Q: The target is a PAAR repeat-containing protein from Burkholderiaceae: MKEREIIYWVATVGSTTERGGRISKVSRGAEFDGFKAALVGDTVTCDDGTEAIILDGSGFAAMWADKPFALVGSRLSNGDRIATTPQTAFGIPVKEGVTIPGLFEPGYVAPRASDAGSDHV

The starting binder is this nanobody: QVQLQESGGGLVQAGGSLRLSCAASGRTDSIYVMGWFRQAPGKEREFVAAVHPVYGPSYNADSVKGRFTISRDNAKNTVSLQMNSLKPEDTAVYYCAANGSSSFDEEAYDYWGQGTQVTVSS

Modelled complex:
Amino acid sequence: MKEREIIYWVATVGSTTERGGRISKVSRGAEFDGFKAALVGDTVTCDDGTEAIILDGSGFAAMWADKPFALVGSRLSNGDRIATTPQTAFGIPVKEGVTIPGLFEPGYVAPRASDAGSDHV
Amino acid sequence: QVQLQESGGGLVQAGGSLRLSCAASGRTDSIYVMGWFRQAPGKEREFVAAVHPVYGPSYNADSVKGRFTISRDNAKNTVSLQMNSLKPEDTAVYYCAANGSSSFDEEAYDYWGQGTQVTVSS
Repeated sequence: MKEREIIYWVATVGSTTERGGRISKVSRGAEFDGFKAALVGDTVTCDDGTEAIILDGSGFAAMWADKPFALVGSRLSNGDRIATTPQTAFGIPVKEGVTIPGLFEPGYVAPRASDAGSDHV
Repeated sequence: QVQLQESGGGLVQAGGSLRLSCAASGRTDSIYVMGWFRQAPGKEREFVAAVHPVYGPSYNADSVKGRFTISRDNAKNTVSLQMNSLKPEDTAVYYCAANGSSSFDEEAYDYWGQGTQVTVSS
């Protein structure tokens, strides 16, 4: 018996967007197949030379430095979307009926271990 | 506190296979990413693979890509490392590790097992 599953691949430097933009620069972070991964909050260089901000991504399923990864399908601040990625080493598998907190949710902030991380002495 | 227990290490001939398992116990509701690292004598500890056991994203280091597969077991707080096509260079102590965030950053691991020896003879 097969479960239905969709994989949303992590976007990287070299990813392109539906309106012809490109990720050319990213925050420091992970590399997958030698491509530097983009995070929510990184920018896309648009065809017209302006920049757009990556608004959503992997949510709680995978993060780096408290920021979700950008994915194929992630939305940009100008209404564009990430369309391609040059890598298939790392992606977010989503099974039918499974909810991932923050997946494709702009402004998502993961819960912190605030009760365990108190700064009281 | 979280306790991590590795199993499945041992001696194997080159080209062979082993399956490592790691079981987490204690306050496991504070664990989100589990992974494997290894350390050969005289070398720095290196990342091998990691997975988010609840949601499933996983990643293998380039050095083991295509040969090792990390997976989550039905026991929810258990991950396994299937090691195929083993080479003498894979000889190391293998450590299970876990962290209290969804971060895949290799510096984010808070909890560590005691390690299990894997020896690959030529």

How does it sit on the target?

A: With each chain numbered sequentially, the binder's CDR3 residues S102 and F104 form backbone hydrogen bonds with target M63, while D105 rests against target W64. In CDR2, H52, Y55 and P57 surround target A61, and Y59 meets target F32 and F90. CDR1's Y32 leans on target F60. All structures and binding effects here are predictions, not measurements, and may be mistaken.

Q: Should the first candidate, Y55Q, be considered a gain-of-binding variant?

A: No, it is predicted to lose binding. Binder Y55 lies against target A61, I100 and P101, a nonpolar patch that probably suits a broad ring better than a flexible amide. The glutamine version cannot be placed reliably, and the start remains the running best.

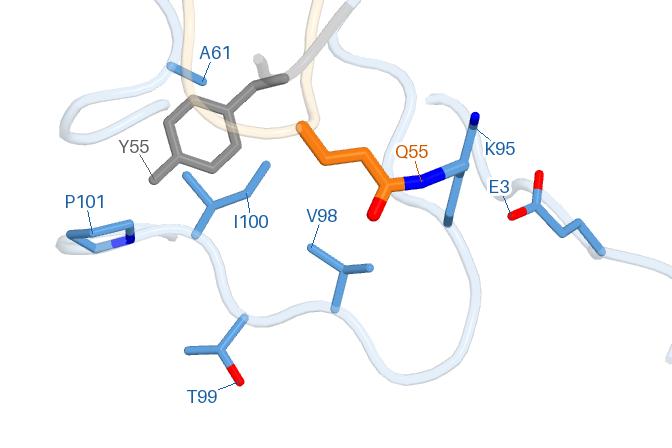
Y55Q near target A61, I100 and P101, with the old side chain gray, the new one orange and target residues blue. Here and below, any dashes link polar atoms that lie close in one sampled model; the text follows the consensus of the predictions, so the two can differ.

Q: What happens to binding with P57M?

A: It likely goes down. The proline nestles among target A61, F90, I92 and P93. Methionine is also nonpolar, so the loss may reflect proline's compactness or stiffness, although this candidate's placement is uncertain.

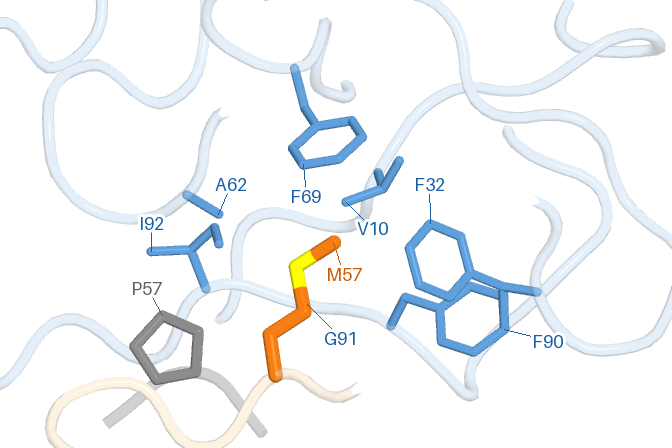
P57M beside target A62, F90 and I92.

Q: Compared with the running best, does S102M with D105S improve binding?

A: No, predicted binding declines. Binder S102 hydrogen-bonds to the backbone of target F60 and M63, and D105 touches target W64. Methionine might crowd that backbone pairing, but no dependable structure emerges and either edit could be responsible.

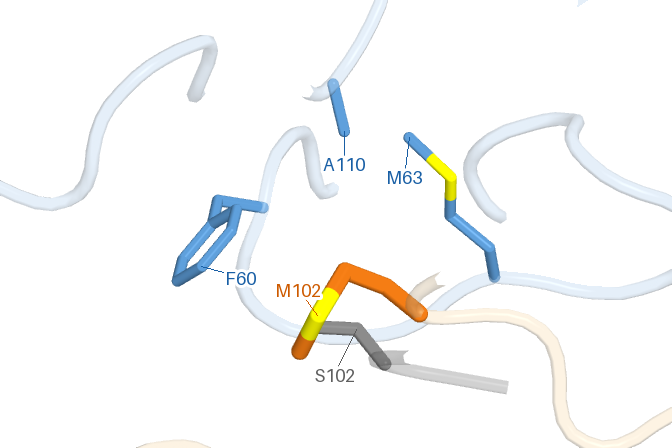
S102M beside target F60, M63 and A110.

Q: How do P57Y and D105Y together alter recognition of the target?

A: Predicted recognition worsens sharply. Large rings replace the proline beside target I92 and the aspartate against target W64. Crowding is plausible, though the new contacts are unknown and the two effects cannot be separated.

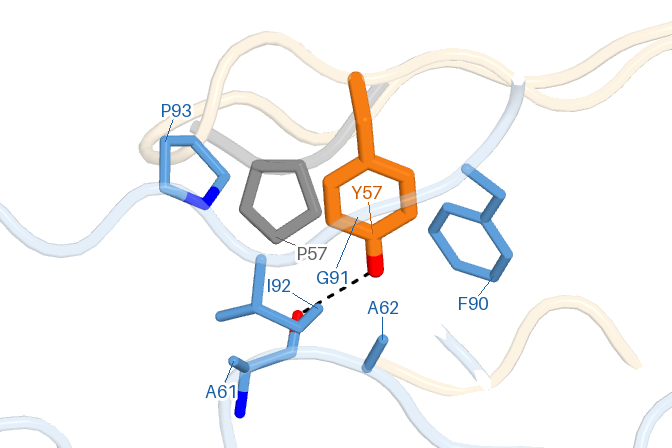
P57Y near target A61, F90, I92 and P93.

Q: Does N99S with S102N strengthen or weaken the complex?

A: It is expected to weaken it. Binder position 99 makes no lasting contact either way, and N102 retains serine's contacts with target F60 and M63. Binder S103 gains hydrogen bonds to target D66, while H52 slips off target A61. These changes do not clearly explain the decline.

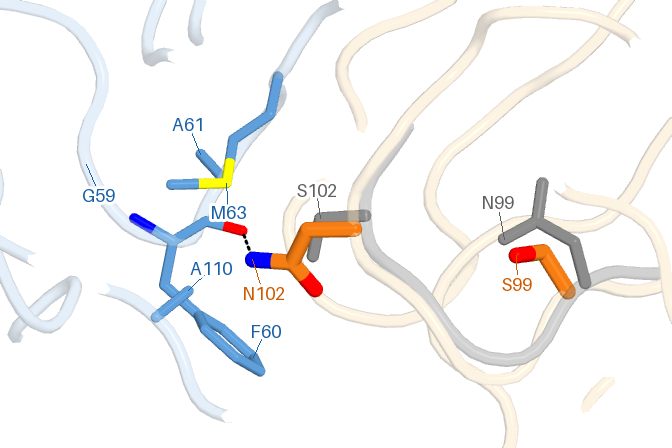
S102N and N99S, with target F60, A61 and M63.

Q: Does S103Y count as a gain-of-binding edit?

A: No, it brings a large predicted loss. The serine only grazes target M63, W64 and A65, but it lies between the two binder residues that pair with the target's backbone. A bulky ring may disrupt that pairing, though there is no trustworthy structure to confirm this.

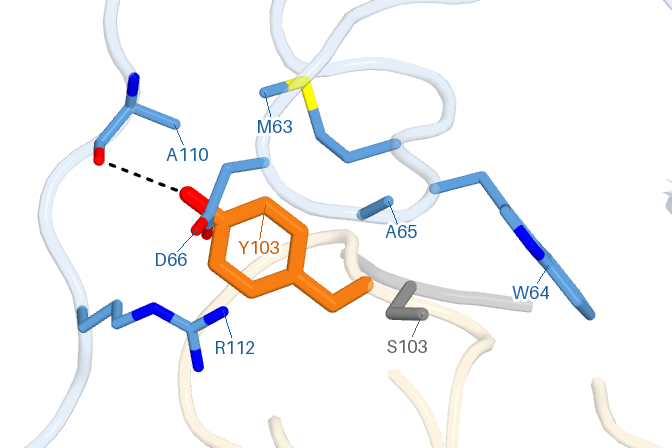
S103Y near target M63, W64, A65 and D66.

Q: What happens to binding in the Y32G candidate?

A: It likely goes up, making this the running best. Glycine gives up the ring's contact with target F60, and binder H52 loses its packing against target A61. Meanwhile, binder P57 reaches target A62 and binder Y59 reaches target A89. The gain may come from the binder settling differently, since glycine itself holds no steady contact.

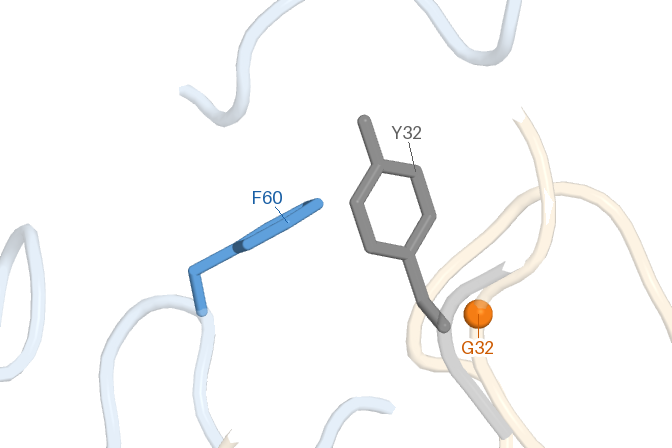
Y32G beside target F60.

Q: Against that running best, does adding H52Q and E106R improve binding?

A: Yes, predicted binding improves, and both edits carry forward. Binder position 52 still only brushes target F60 and A61. Position 106 shifts from the edge of target W64 to light contact with target E31, F32 and D33, where a positive arginine plausibly suits the two acidic residues. Binder D62 gains packing and a backbone hydrogen bond with target D33, and binder S103 bonds to the backbone of target A65. Neither edit can be credited alone.

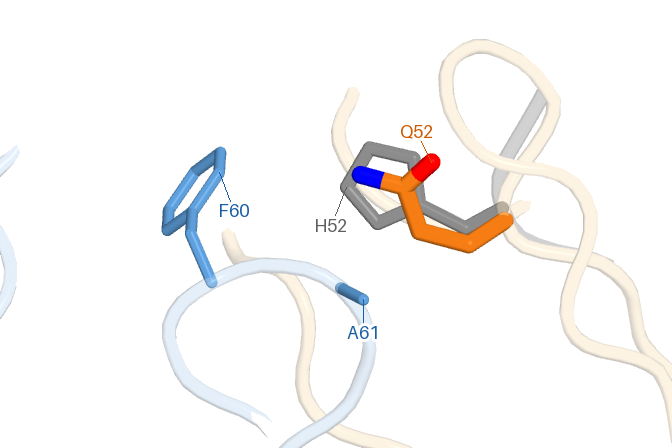
H52Q beside target F60 and A61.

Q: How does S58Y with D105I change recognition?

A: It becomes much worse in the prediction. Binder S58 skims target A89 and F90, perhaps with little room for tyrosine, and branched isoleucine may fit target W64 poorly. Both ideas are tentative, because the pair yields no reliable arrangement.

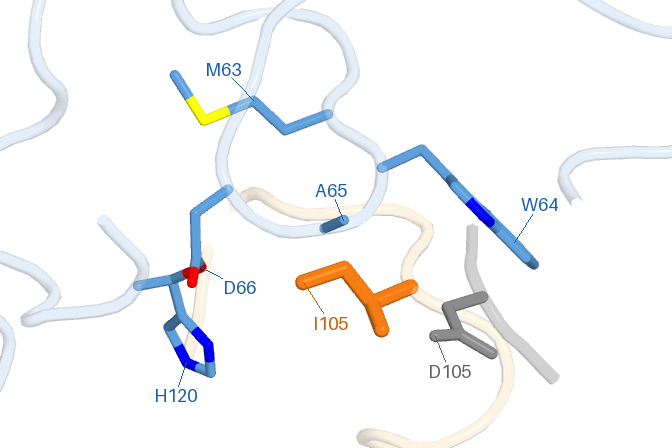
D105I near target M63, W64 and A65.

Q: Does S58A strengthen or weaken the complex?

A: It likely does neither, so the running best stands. Alanine skims target A89 and F90 just as serine does, suggesting that the hydroxyl contributes little.

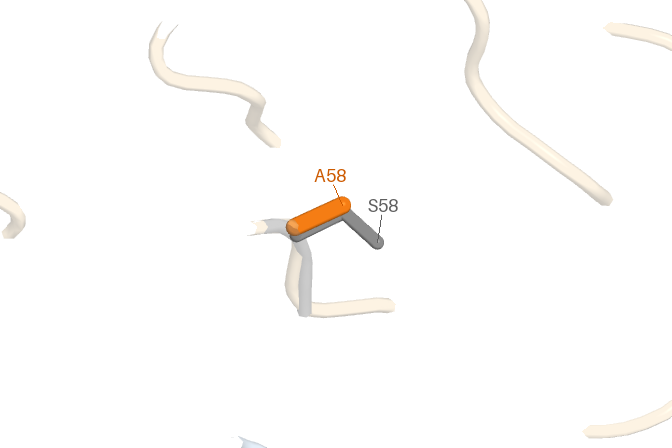
S58A, with no target residue close enough to show.

Q: Should restoring tyrosine, G32Y, be considered a gain for binding?

A: No, the predicted effect is neutral, and glycine stays. The ring returns to target F60, but binder S103 loses its packing against target A65. Glycine's earlier advantage therefore seems to depend on the surrounding sequence.

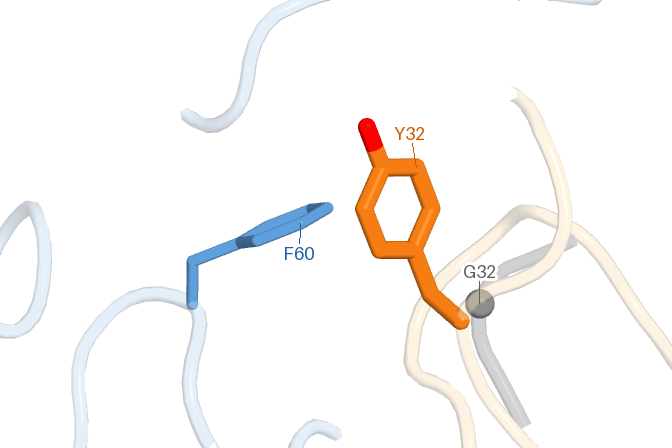
G32Y beside target F60.

Q: What happens to binding with F104Y?

A: It likely goes down. Tyrosine keeps the backbone bond to target M63 and the contacts with target A62 and F90, and also reaches target F32 and F69, while binder P57 loses target A62. Burying a hydroxyl among these nonpolar rings may cost more than the added contact returns.

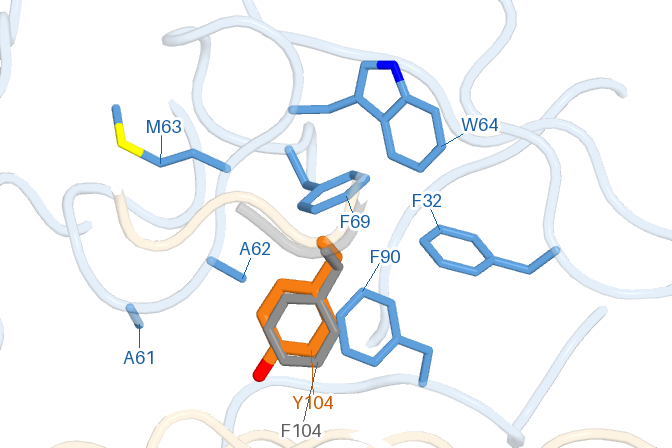
F104Y among target F32, A62, F69 and F90.

Q: Does combining G32Y and S58A improve on the running best?

A: No, predicted binding is on a par, and neither edit is kept. Binder Y32 gains contact with target F60 and A116, while A58 remains peripheral. Binder S103 loses both its hydrogen bond and its packing with target A65, possibly offsetting the ring's contribution.

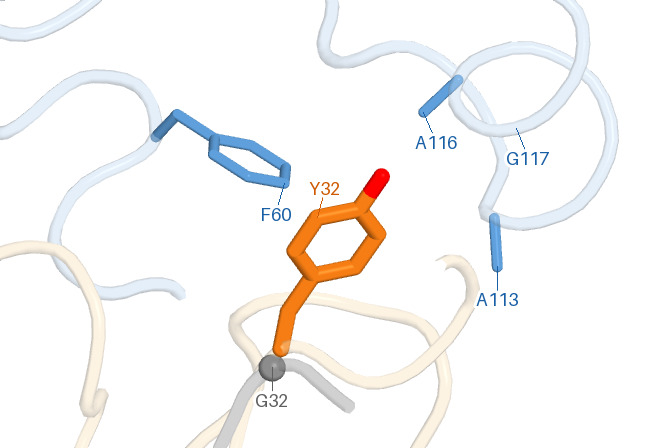
G32Y near target F60, A113 and A116.

Q: How do S58N and D105P alter the way the binder recognises the target?

A: Modelled recognition worsens greatly, and the binder docks differently. Position 58 loses its light touch on target A89 and F90, though P105 still meets target W64. Proline could distort the backbone next to binder F104, but the asparagine may also contribute.

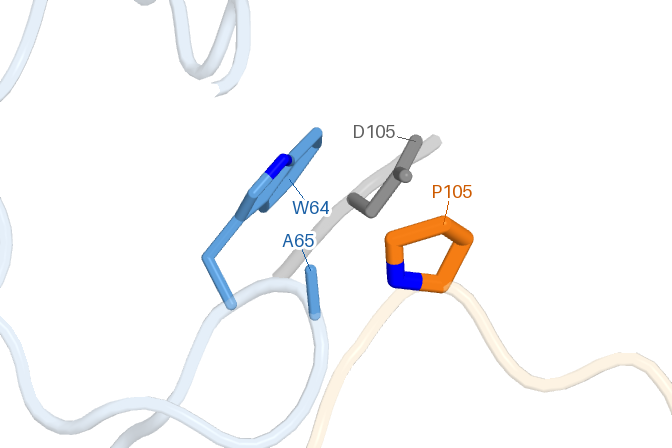
D105P beside target W64 and A65.

Q: Does D29S with S101T strengthen or weaken the complex?

A: It is predicted to do neither, and the pair is dropped. These CDR1 and CDR3 positions have no consistent contact with the target before or after.

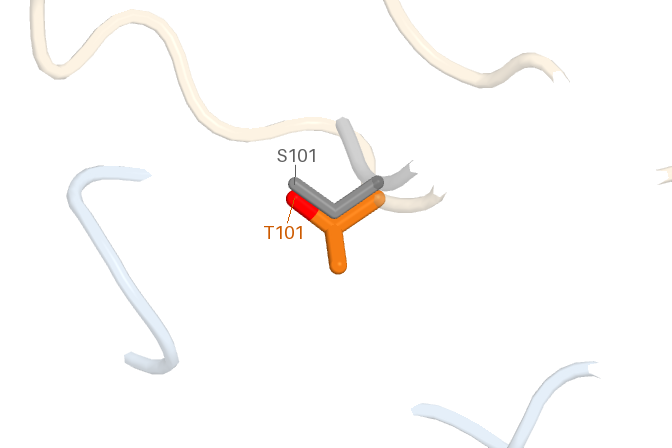
S101T, with no target residue near enough to draw.

Q: Should G32Y with P53V be considered a gain-of-binding candidate?

A: Yes, it is predicted to gain binding and becomes the running best. Binder Y32 again leans on target F60, whose backbone now hydrogen-bonds with binder Q52. Neither proline nor valine at binder position 53 steadily touches the target. Since G32Y alone is neutral, P53V appears to matter, by itself or with tyrosine, perhaps by freeing CDR2 to position Q52.

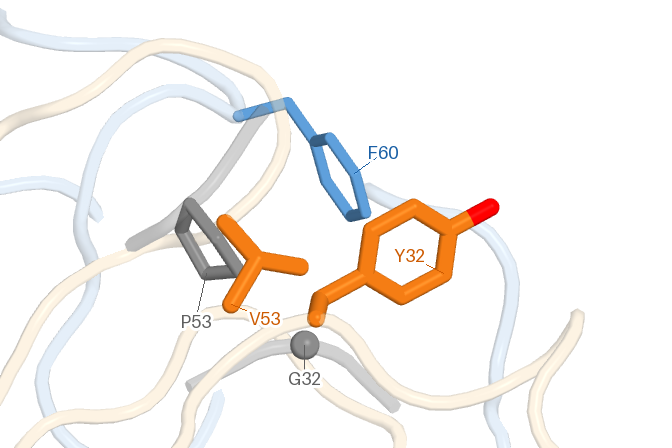
G32Y and P53V, with target F60.

Q: Which design is best overall?

A: That last candidate, whose predicted binding is far better than the start's, with a confidently modelled interface. It carries H52Q, P53V and E106R, with position 32 back to tyrosine: QVQLQESGGGLVQAGGSLRLSCAASGRTDSIYVMGWFRQAPGKEREFVAAVQVVYGPSYNADSVKGRFTISRDNAKNTVSLQMNSLKPEDTAVYYCAANGSSSFDREAYDYWGQGTQVTVSS

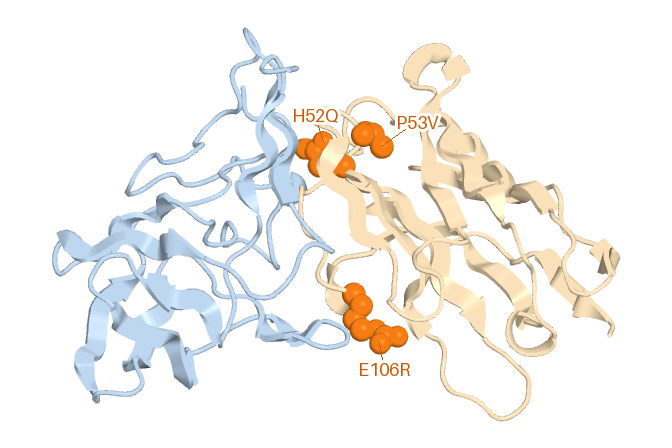
The final complex, with the target pale blue, the binder pale orange and side chains that differ from the start as orange spheres.

Q: What does this target want from a binder?

A: The predictions favor backbone hydrogen bonds along target F60 to A65, flanked by nonpolar packing. In CDR3, that means small serines at 102 and 103, phenylalanine at 104 against target A62 and F90, and aspartate at 105, which in the final design hydrogen-bonds to target W64.

In CDR2, they favor Y55's ring against target I100 and P101 and compact P57 beside target I92, with the unedited Y59 covering target F32, F35 and F90. Binder Q52 bonding to target F60, V53 beside it and a positive R106 are favored in combination. Binder position 32 accepts glycine or tyrosine, depending on context, and 58 accepts serine or alanine.

They argue against a bulky ring at binder position 103, an added hydroxyl at 104, glutamine at 55 and methionine at 57. Larger residues at 58 or 102 and replacements for D105 also look risky, though that evidence comes only from paired edits.